# Fitting a minibinder around a tyrosine of NusB

A tyrosine projects from a helix of NusB, the transcription antitermination protein of Gammaproteobacteria, amid hydrophobic side chains and loops bearing acidic residues. A 75-residue minibinder was varied against this site. All structures and binding outcomes here were predicted by computation, and none was measured.

Target sequence: MARRRAVQALYQGEIMDQSVNEIKLNFLEDSKQAEVDHAYFYHLLEEVSNHRDSIDARLAGCLDRDLATVDPVERAVLRLGAYELEYQTDTPTRVVLDESIEMSRLFGAEEAYRFVNGVLDRLATVLGRKTGSDV

Starting binder: SREEEKKEFILFRLKILKEFLKKSPKKDKKAEEIVEENIGFIFDYIDDGDFSEEDREELIEELEEVLELLDKFLQ

Modelled complex:
Amino acid sequence: MARRRAVQALYQGEIMDQSVNEIKLNFLEDSKQAEVDHAYFYHLLEEVSNHRDSIDARLAGCLDRDLATVDPVERAVLRLGAYELEYQTDTPTRVVLDESIEMSRLFGAEEAYRFVNGVLDRLATVLGRKTGSDV
Amino acid sequence: SREEEKKEFILFRLKILKEFLKKSPKKDKKAEEIVEENIGFIFDYIDDGDFSEEDREELIEELEEVLELLDKFLQ
């Protein structure tokens, strides 16, 4: 739940050109904010925004095209997944990839999940987060 | 359900575009480009999505509202 709301917040912030504080104020008024997810949602929103340039540089190294040409929703999914792969090492890589694929299947075009999975899987390899199994 | 979540998110994207147009200076070319690009992605998602006829009609009506706002924005 926190991840999906973070994607929404990141999308909104990019379209509306809002600061992190402006985004937070809008989402405090949203009746869908569940109490248990508040801390992780705010954590994701703040941390992805604070690391934006580093995250985008990481993603650019794993992309075959300009990140700016990607659907803004898919860009938000990629940024969130990239943050979790690099900075949330307690979250298993498989969980990050599976959640990112699911968000892409919910929010993006029919084939977008393959793109998201490919980019984040490559990033996981670059970051040394692959377990070394056959895949 | 997954279909309900998809519909809800498309409505959210359309709501954000409406709010963006209302806050943007009239005839702003950058705002026009942002909205047009996003409408393109949203339309493709509605077109490719596995929605009921009723849900598809509702989503298209909401998208048409955004297009009407864009037309007024450019006048």
């Amino acid at each position: 739940m926190a991840r999906r709301r973070a994607v929404q917040a990141l999308y909104q912030g990019e379209i509306m050109d809002q600061s992190v504080n402006e985004i937070k104020l809008n989402f405090l008024e949203d009746s869908k904010q569940a109490e248990v997810d508040h801390a992780y949602f705010y954590h994701l929103l703040e941390e992805v925004s604070n690391h934006r340039d580093s995250i985008d540089a990481r993603l650019a190294g794993c992309l075959d095209r300009d990140l700016a040409t990607v659907d803004p929703v898919e860009r938000a999914v990629l940024r969130l997944g990239a943050y979790e792969l690099e900075y949330q090492t307690d979250t298993p890589t498989r969980v990050v990839l599976d959640e990112s694929i699911e968000m892409s299947r919910l929010f993006g075009a029919e084939e977008a999940y393959r793109f998201v999975n490919g980019v984040l899987d490559r990033l996981a390899t670059v970051l040394g987060r692959k377990t070394g199994s056959d895949v | 359900s997954r279909e309900e979540e998809k519909k809800e998110f498309i409505l959210f994207r359309l709501k954000i575009l409406k709010e963006f147009l209302k806050k943007s200076p009239k005839k702003d070319k950058k705002a026009e480009e942002i909205v047009e690009e996003n409408i393109g992605f949203i339309f493709d998602y509605i077109d490719d999505g596995d929605f009921s006829e009723e849900d598809r009609e509702e989503l298209i009506e909401e998208l048409e509202e955004v297009l009407e706002l864009l037309d007024k924005f450019l006048q």

That tyrosine, NusB Tyr11, began with hydrogen bonds from the binder's Arg13 and Asn38. The binder's first helix ran from NusB Leu106 to Met16, while its second lay beside NusB Pro72 and the loop following Phe107. Each variant was built on and compared with the reference, the best design up to that point. Below, target residues are labelled as such, and all others belong to the binder.

## 1. E5P+K6V

This pair was predicted to diminish binding and was dropped. In the first helix, Pro5 still touched NusB Leu106 but gave up the salt bridge from Glu5 to NusB Arg4. Val6 extended the old lysine's contact with NusB Leu106 to the target's Phe107 and Gly108, adding a backbone hydrogen bond. Those gains may have been outweighed by the lost charge pair, or by two residues poorly suited to a helix.

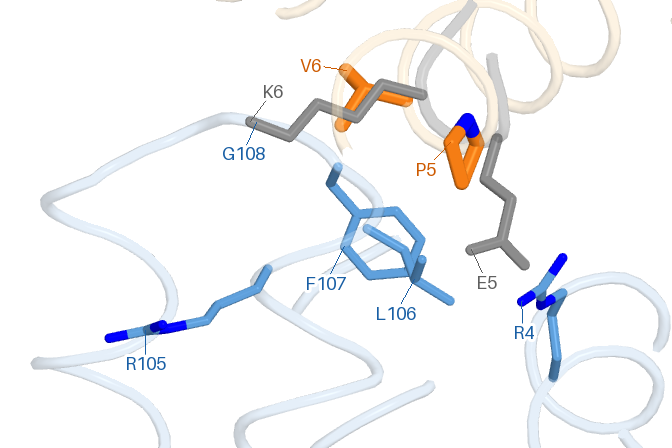
E5P and K6V near NusB Arg4, Leu106, Phe107 and Gly108, with old side chains gray, new ones orange and target residues blue. In every panel, a dashed line is a polar contact in that particular model; the text follows the consensus of the predictions, so the two can differ.

## 2. F20L+N38E

The variant scored above the starting design and became the reference. On the second helix, Glu38 kept the asparagine's hydrogen bond to NusB Tyr11 and also lay against that ring and the target's Ile15 and Pro72, despite approaching the like charge of NusB Asp71. Leu20 retained only NusB Met16 of the phenylalanine's partners, and Lys23 gained a hydrogen bond to that methionine's backbone. A closer fit around the tyrosine is plausible, though neither swap was tested alone.

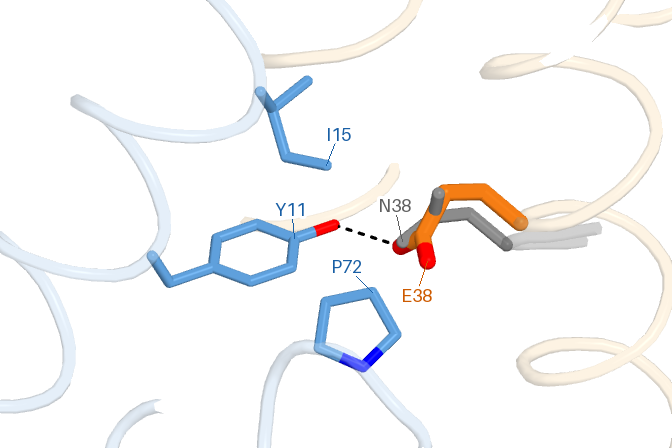
N38E beside NusB Tyr11, Ile15 and Pro72.

## 3. Y45Q

Y45Q alone was expected to enhance affinity, and it was carried forward. Tyr45, on the second helix, had covered NusB Phe107, Gly108 and Ala109 and hydrogen-bonded to the backbone there. Gln45 made just a hydrogen bond to the backbone of NusB Phe107, and Lys6 lost a salt bridge to NusB Glu110. The thinner contacts do not explain the gain, although a flexible amide may suit exposed backbone better than a bulky ring.

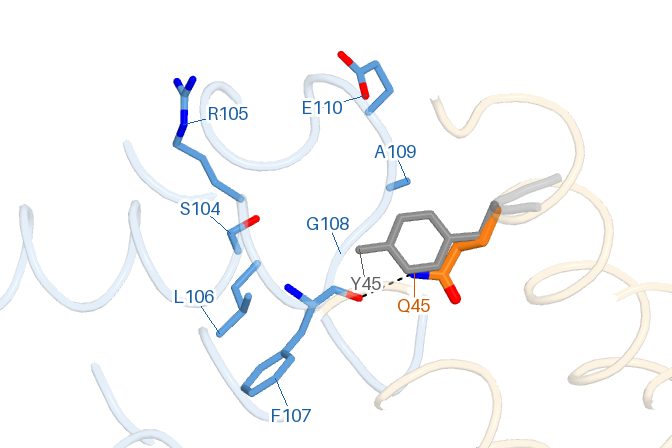
Y45Q alongside the NusB segment from Ser104 to Glu110.

## 4. D48K

Predicted binding was essentially unchanged by D48K, so the reference stayed. Asp48, farther along the second helix, had no lasting partner, and Lys48 only grazed NusB Glu110. Gln45 picked up a hydrogen bond to the backbone of NusB Gly108. An opposite charge at this distance apparently offered little.

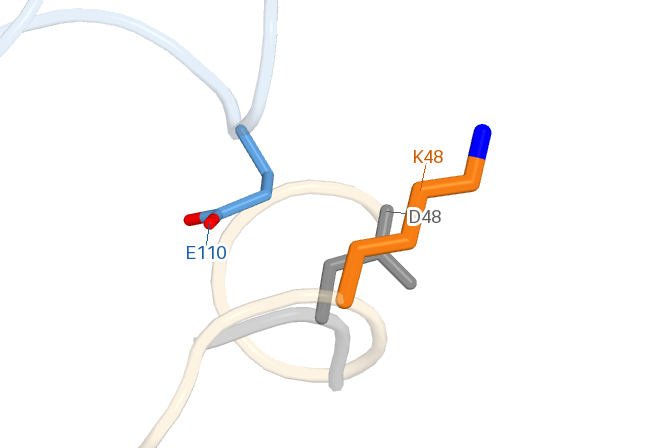
D48K near NusB Glu110.

## 5. K30E+Q45S

With these swaps the design was predicted to bind worse, and neither was kept. Ser45 lost the glutamine's hydrogen bond to the backbone of NusB Phe107, presumably for lack of reach. Glu30, early in the second helix, lost the lysine's faint contact with NusB Asp17, which an acid would tend to repel. Either loss could have been responsible.

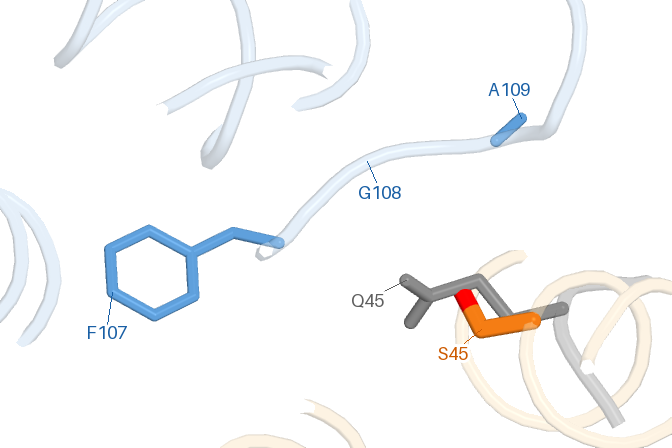
Q45S facing NusB Phe107, Gly108 and Ala109.

## 6. F9Y+L17F+L20A

This combination scored far below the reference. Along the first helix, Tyr9 exchanged the phenylalanine's contact with NusB Val73 for one with NusB Leu106, Phe17 pressed more fully against NusB Ile15, and Ala20 hardly reached the target's Met16, where leucine had rested. Lys23 also lost its backbone hydrogen bond, and Ile34 came away from NusB Ile15. Shifting bulk from position 20 to 17 may have unsettled both helices at this end.

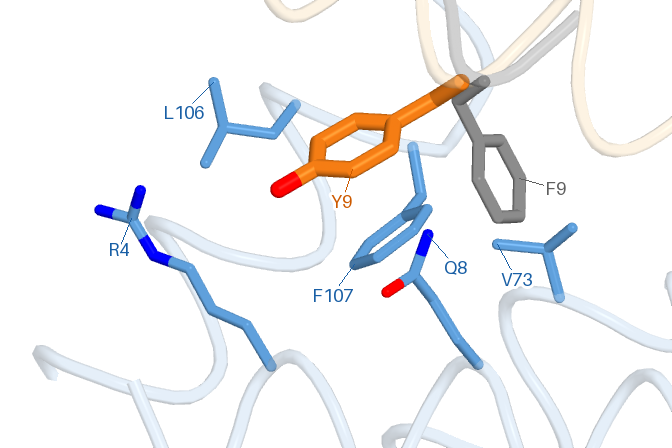
F9Y among NusB Gln8, Val73, Leu106 and Phe107.

## 7. K23I+K30E+I34F

A large drop in predicted affinity followed these swaps. Ile23 still met NusB Met16 but could not supply the lysine's hydrogen bond, and Glu30 again had no partner. Phe34 kept the isoleucine's contact with NusB Ile15 and reached NusB Pro72, while Glu38 and Phe41 lost some of their packing. The ring may have crowded its neighbours on the second helix away from the target.

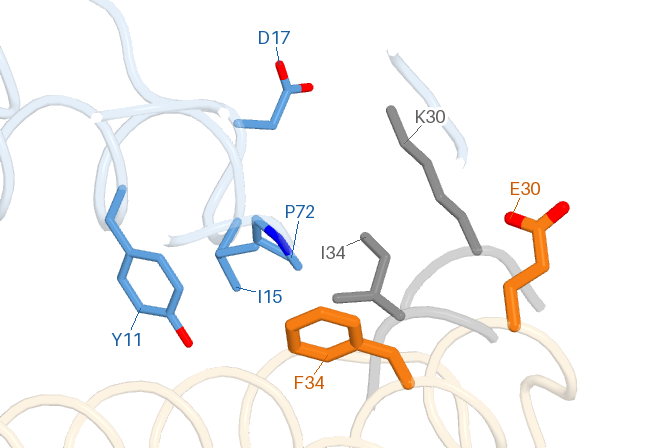
I34F and K30E near NusB Tyr11, Ile15, Asp17 and Pro72.

## 8. E5N+F9Y+I16V

The variant scored level with the reference and was not adopted. Asn5 gave up the salt bridge to NusB Arg4, and Tyr9 again traded NusB Val73 for Leu106. Val16 held the isoleucine's contacts with the target's Gln12, Ile15 and Met16 and added Tyr11. Unless effects cancelled, the salt bridge was dispensable, which would shift suspicion to proline or valine in variant 1. Tyr9 likewise seemed an unlikely sole cause of the fall in variant 6.

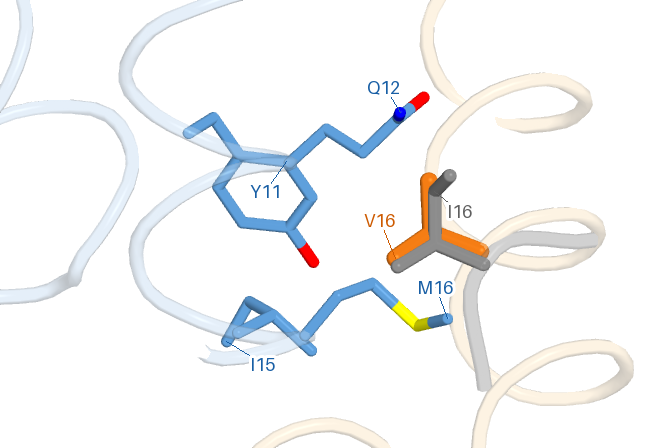
I16V against NusB Tyr11, Gln12, Ile15 and Met16.

## 9. A31V

A31V made no appreciable difference to predicted binding and was left behind. Neither alanine nor valine at this second-helix position made steady contact with NusB, so the added hydrophobic bulk had nothing on the target to cover.

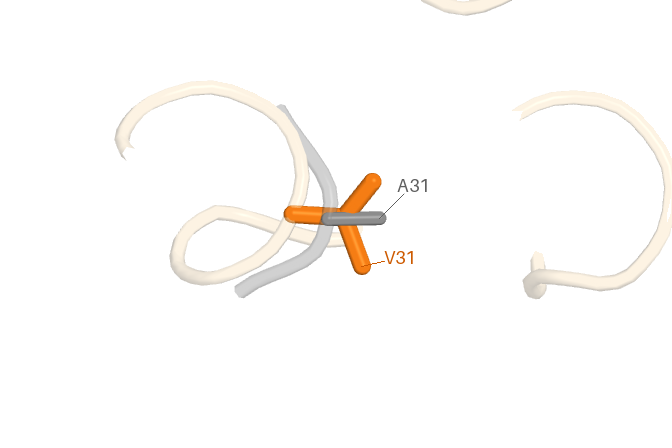
A31V, with no target residue close enough to be drawn.

## 10. F9I+L17F

Together these swaps were expected to reduce affinity, and the reference stood. Ile9 touched the target's Leu106 and Phe107 but lost its Gln8 and Val73, suggesting that an aromatic ring spanned the patch better. Phe17 only brushed NusB Tyr11. New polar contacts appeared elsewhere, but Glu38 left NusB Ile15 and Phe41 left NusB Pro72. L17F had now featured in two losing variants, never by itself.

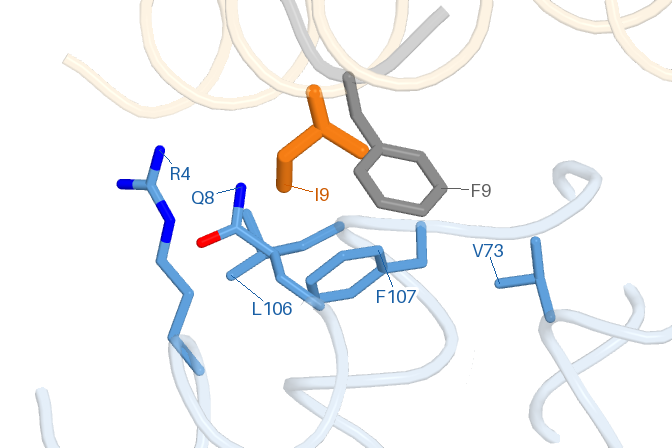
F9I among NusB Gln8, Val73, Leu106 and Phe107.

## 11. R13F+F41Y

The design carrying this pair scored below the reference. Phe13 preserved the arginine's packing against NusB Tyr11 and Val73 and added Phe107, but forfeited its hydrogen bond to the tyrosine and its salt bridge to NusB Asp71. Tyr41 left NusB Pro72 and hydrogen-bonded to the target's Glu74 and Ala109 backbone. Those bonds may not have repaid the loss of a positive charge beside an acidic loop.

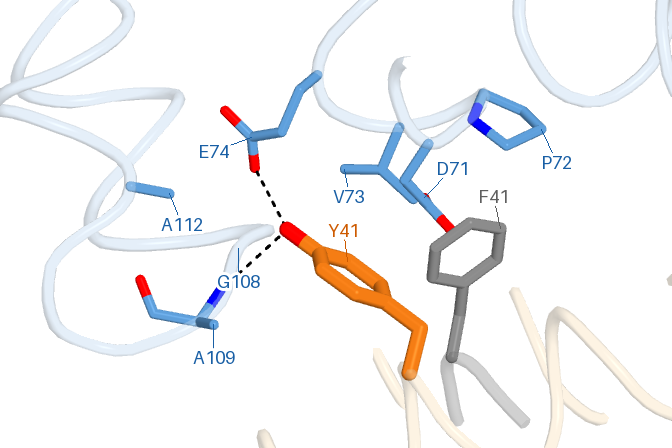
F41Y near NusB Asp71, Pro72, Val73, Glu74 and Ala109.

## 12. R2D+I34K+E38D

This trio was predicted to boost binding and became the new reference. At the start of the first helix, Asp2 replaced a loosely engaged arginine and formed a salt bridge with NusB Arg105, although NusB Glu102 was also close. Lys34 kept the contact with NusB Ile15 while hydrogen-bonding to the backbone of the target's Glu14 and Ile15. The shorter Asp38 held its hydrogen bond to NusB Tyr11, whereas Arg13 lost its own. The new polar pairings at 2 and 34 are plausible contributors, but their shares cannot be separated.

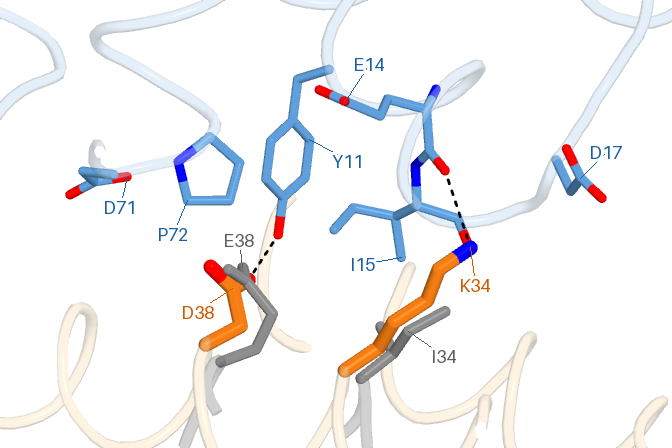
E38D and I34K near NusB Tyr11, Glu14, Ile15 and Asp71.

## 13. K6N+R13A

Predicted binding fell sharply with these swaps. Ala13 still touched NusB Tyr11 but lost both NusB Val73 and the salt bridge to NusB Asp71. Asn6 merely skimmed the target's Leu106, where the lysine had rested. Both replacements tried for Arg13 removed the salt bridge and accompanied a decline, pointing to a role for its charge, though each came with another swap.

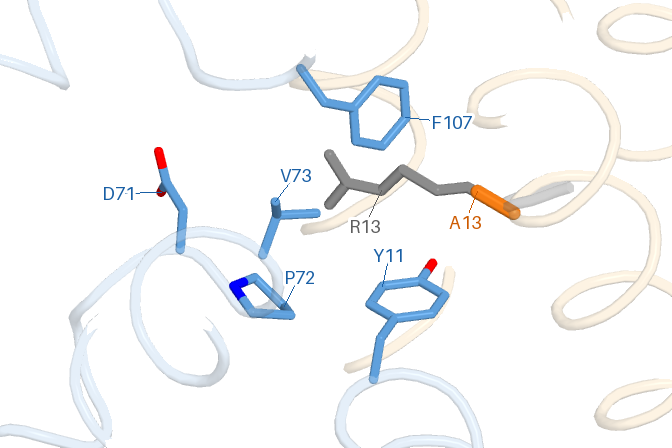
R13A facing NusB Tyr11, Asp71 and Val73.

## 14. I16L+E19H

The variant was predicted to bind worse than the reference. Leu16 lost the isoleucine's contact with NusB Ile15, and His19 had only a slight hold on NusB Met16, against which the glutamate had lain. Arg13 regained its hydrogen bond to NusB Tyr11, to no net benefit. Since valine at 16 had kept the contact that leucine lost, branching near the backbone may suit this spot.

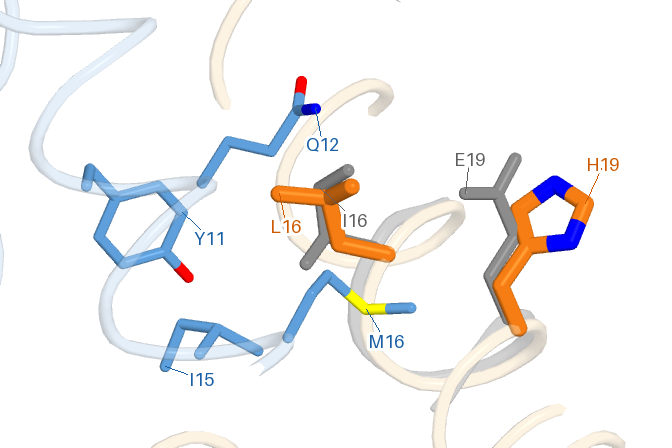
I16L and E19H beside NusB Tyr11, Gln12, Ile15 and Met16.

## 15. D2E+F12N+Q45Y

These swaps were expected to reduce affinity greatly. Glu2 preserved the salt bridge to NusB Arg105, but Asn12 lost the phenylalanine's cover of NusB Gln8 and Tyr11, in the middle of the interface. Tyr45 traded the glutamine's backbone hydrogen bonds for one to NusB Asp71 and broader packing on the loop. Tyrosine had already fared worse than glutamine here, and removing the ring at 12 probably added to the cost.

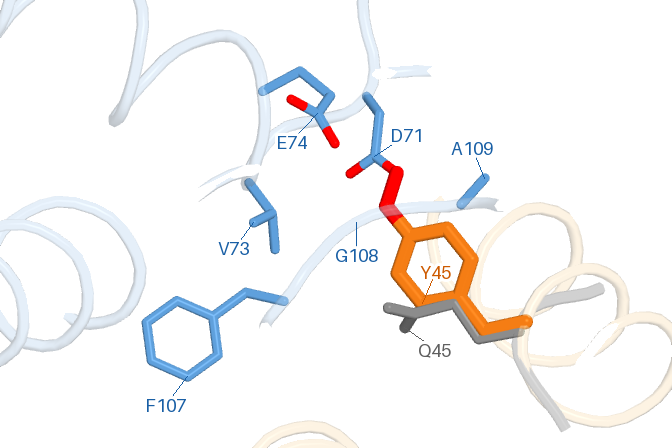
Q45Y between NusB Asp71 and the stretch from Phe107 to Ala109.

## 16. E19K+E37R+D48Q

The prediction barely moved with these swaps, and the reference was retained. Lys19 lay against NusB Met16 as the glutamate had, suggesting that a long flexible chain mattered more than its charge. Arg37 remained as marginal to NusB Ala68 as Glu37 had been, and Gln48 made fuller contact with NusB Glu110 without evident gain.

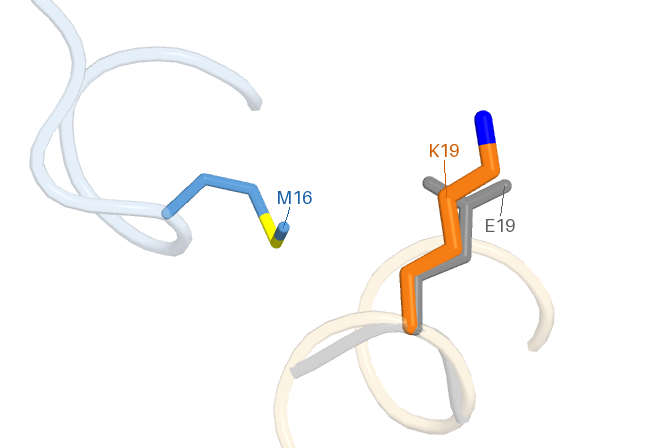
E19K next to NusB Met16.

## What the predictions favor against NusB

The best design was variant 12, which differed from the start by R2D+F20L+I34K+N38D+Y45Q. It was predicted to bind far better than the starting binder, with a confidently modelled interface.

Final binder: SDEEEKKEFILFRLKILKELLKKSPKKDKKAEEKVEEDIGFIFDQIDDGDFSEEDREELIEELEEVLELLDKFLQ

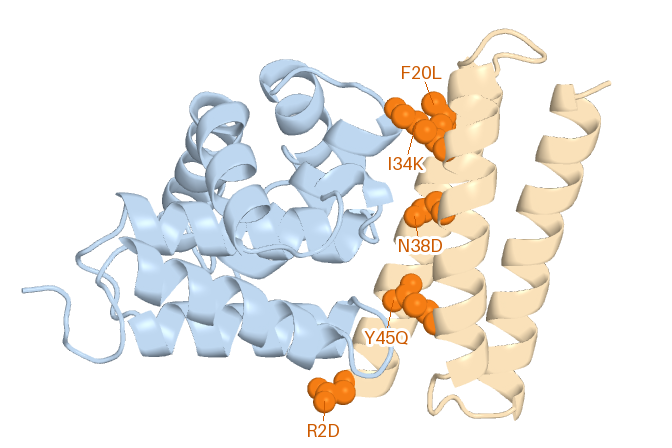
The whole final complex, with NusB pale blue, the binder pale orange and side chains that differ from the start as orange spheres.

The predictions favored a hydrophobic core along the first helix: aromatic rings at 9 and 12 over the target's Phe107, Gln8 and Tyr11, isoleucine or perhaps valine at 16, and leucine at 20 against NusB Met16. Arg13 linked this core to NusB Asp71, while on the second helix an acid at 38 hydrogen-bonded to NusB Tyr11 and Phe41 covered NusB Pro72.

Around that core, the favored side chains were polar and able to reach a specific partner: an acid at 2 for NusB Arg105, Lys30 for NusB Asp17, Lys23 and Lys34 for the backbone from NusB Glu14 to Met16, and Gln45 for the backbone of NusB Phe107 and Gly108. Only the preference for glutamine over tyrosine at 45 was isolated by a single swap. Changes at 31, 37 and 48 offered little. The predictions argued against shrinking 12, 13 or 20 to small side chains, removing the positive charge at 13, putting proline at 5 or an acid at 30, and placing bulky rings at 17, 34 or 45.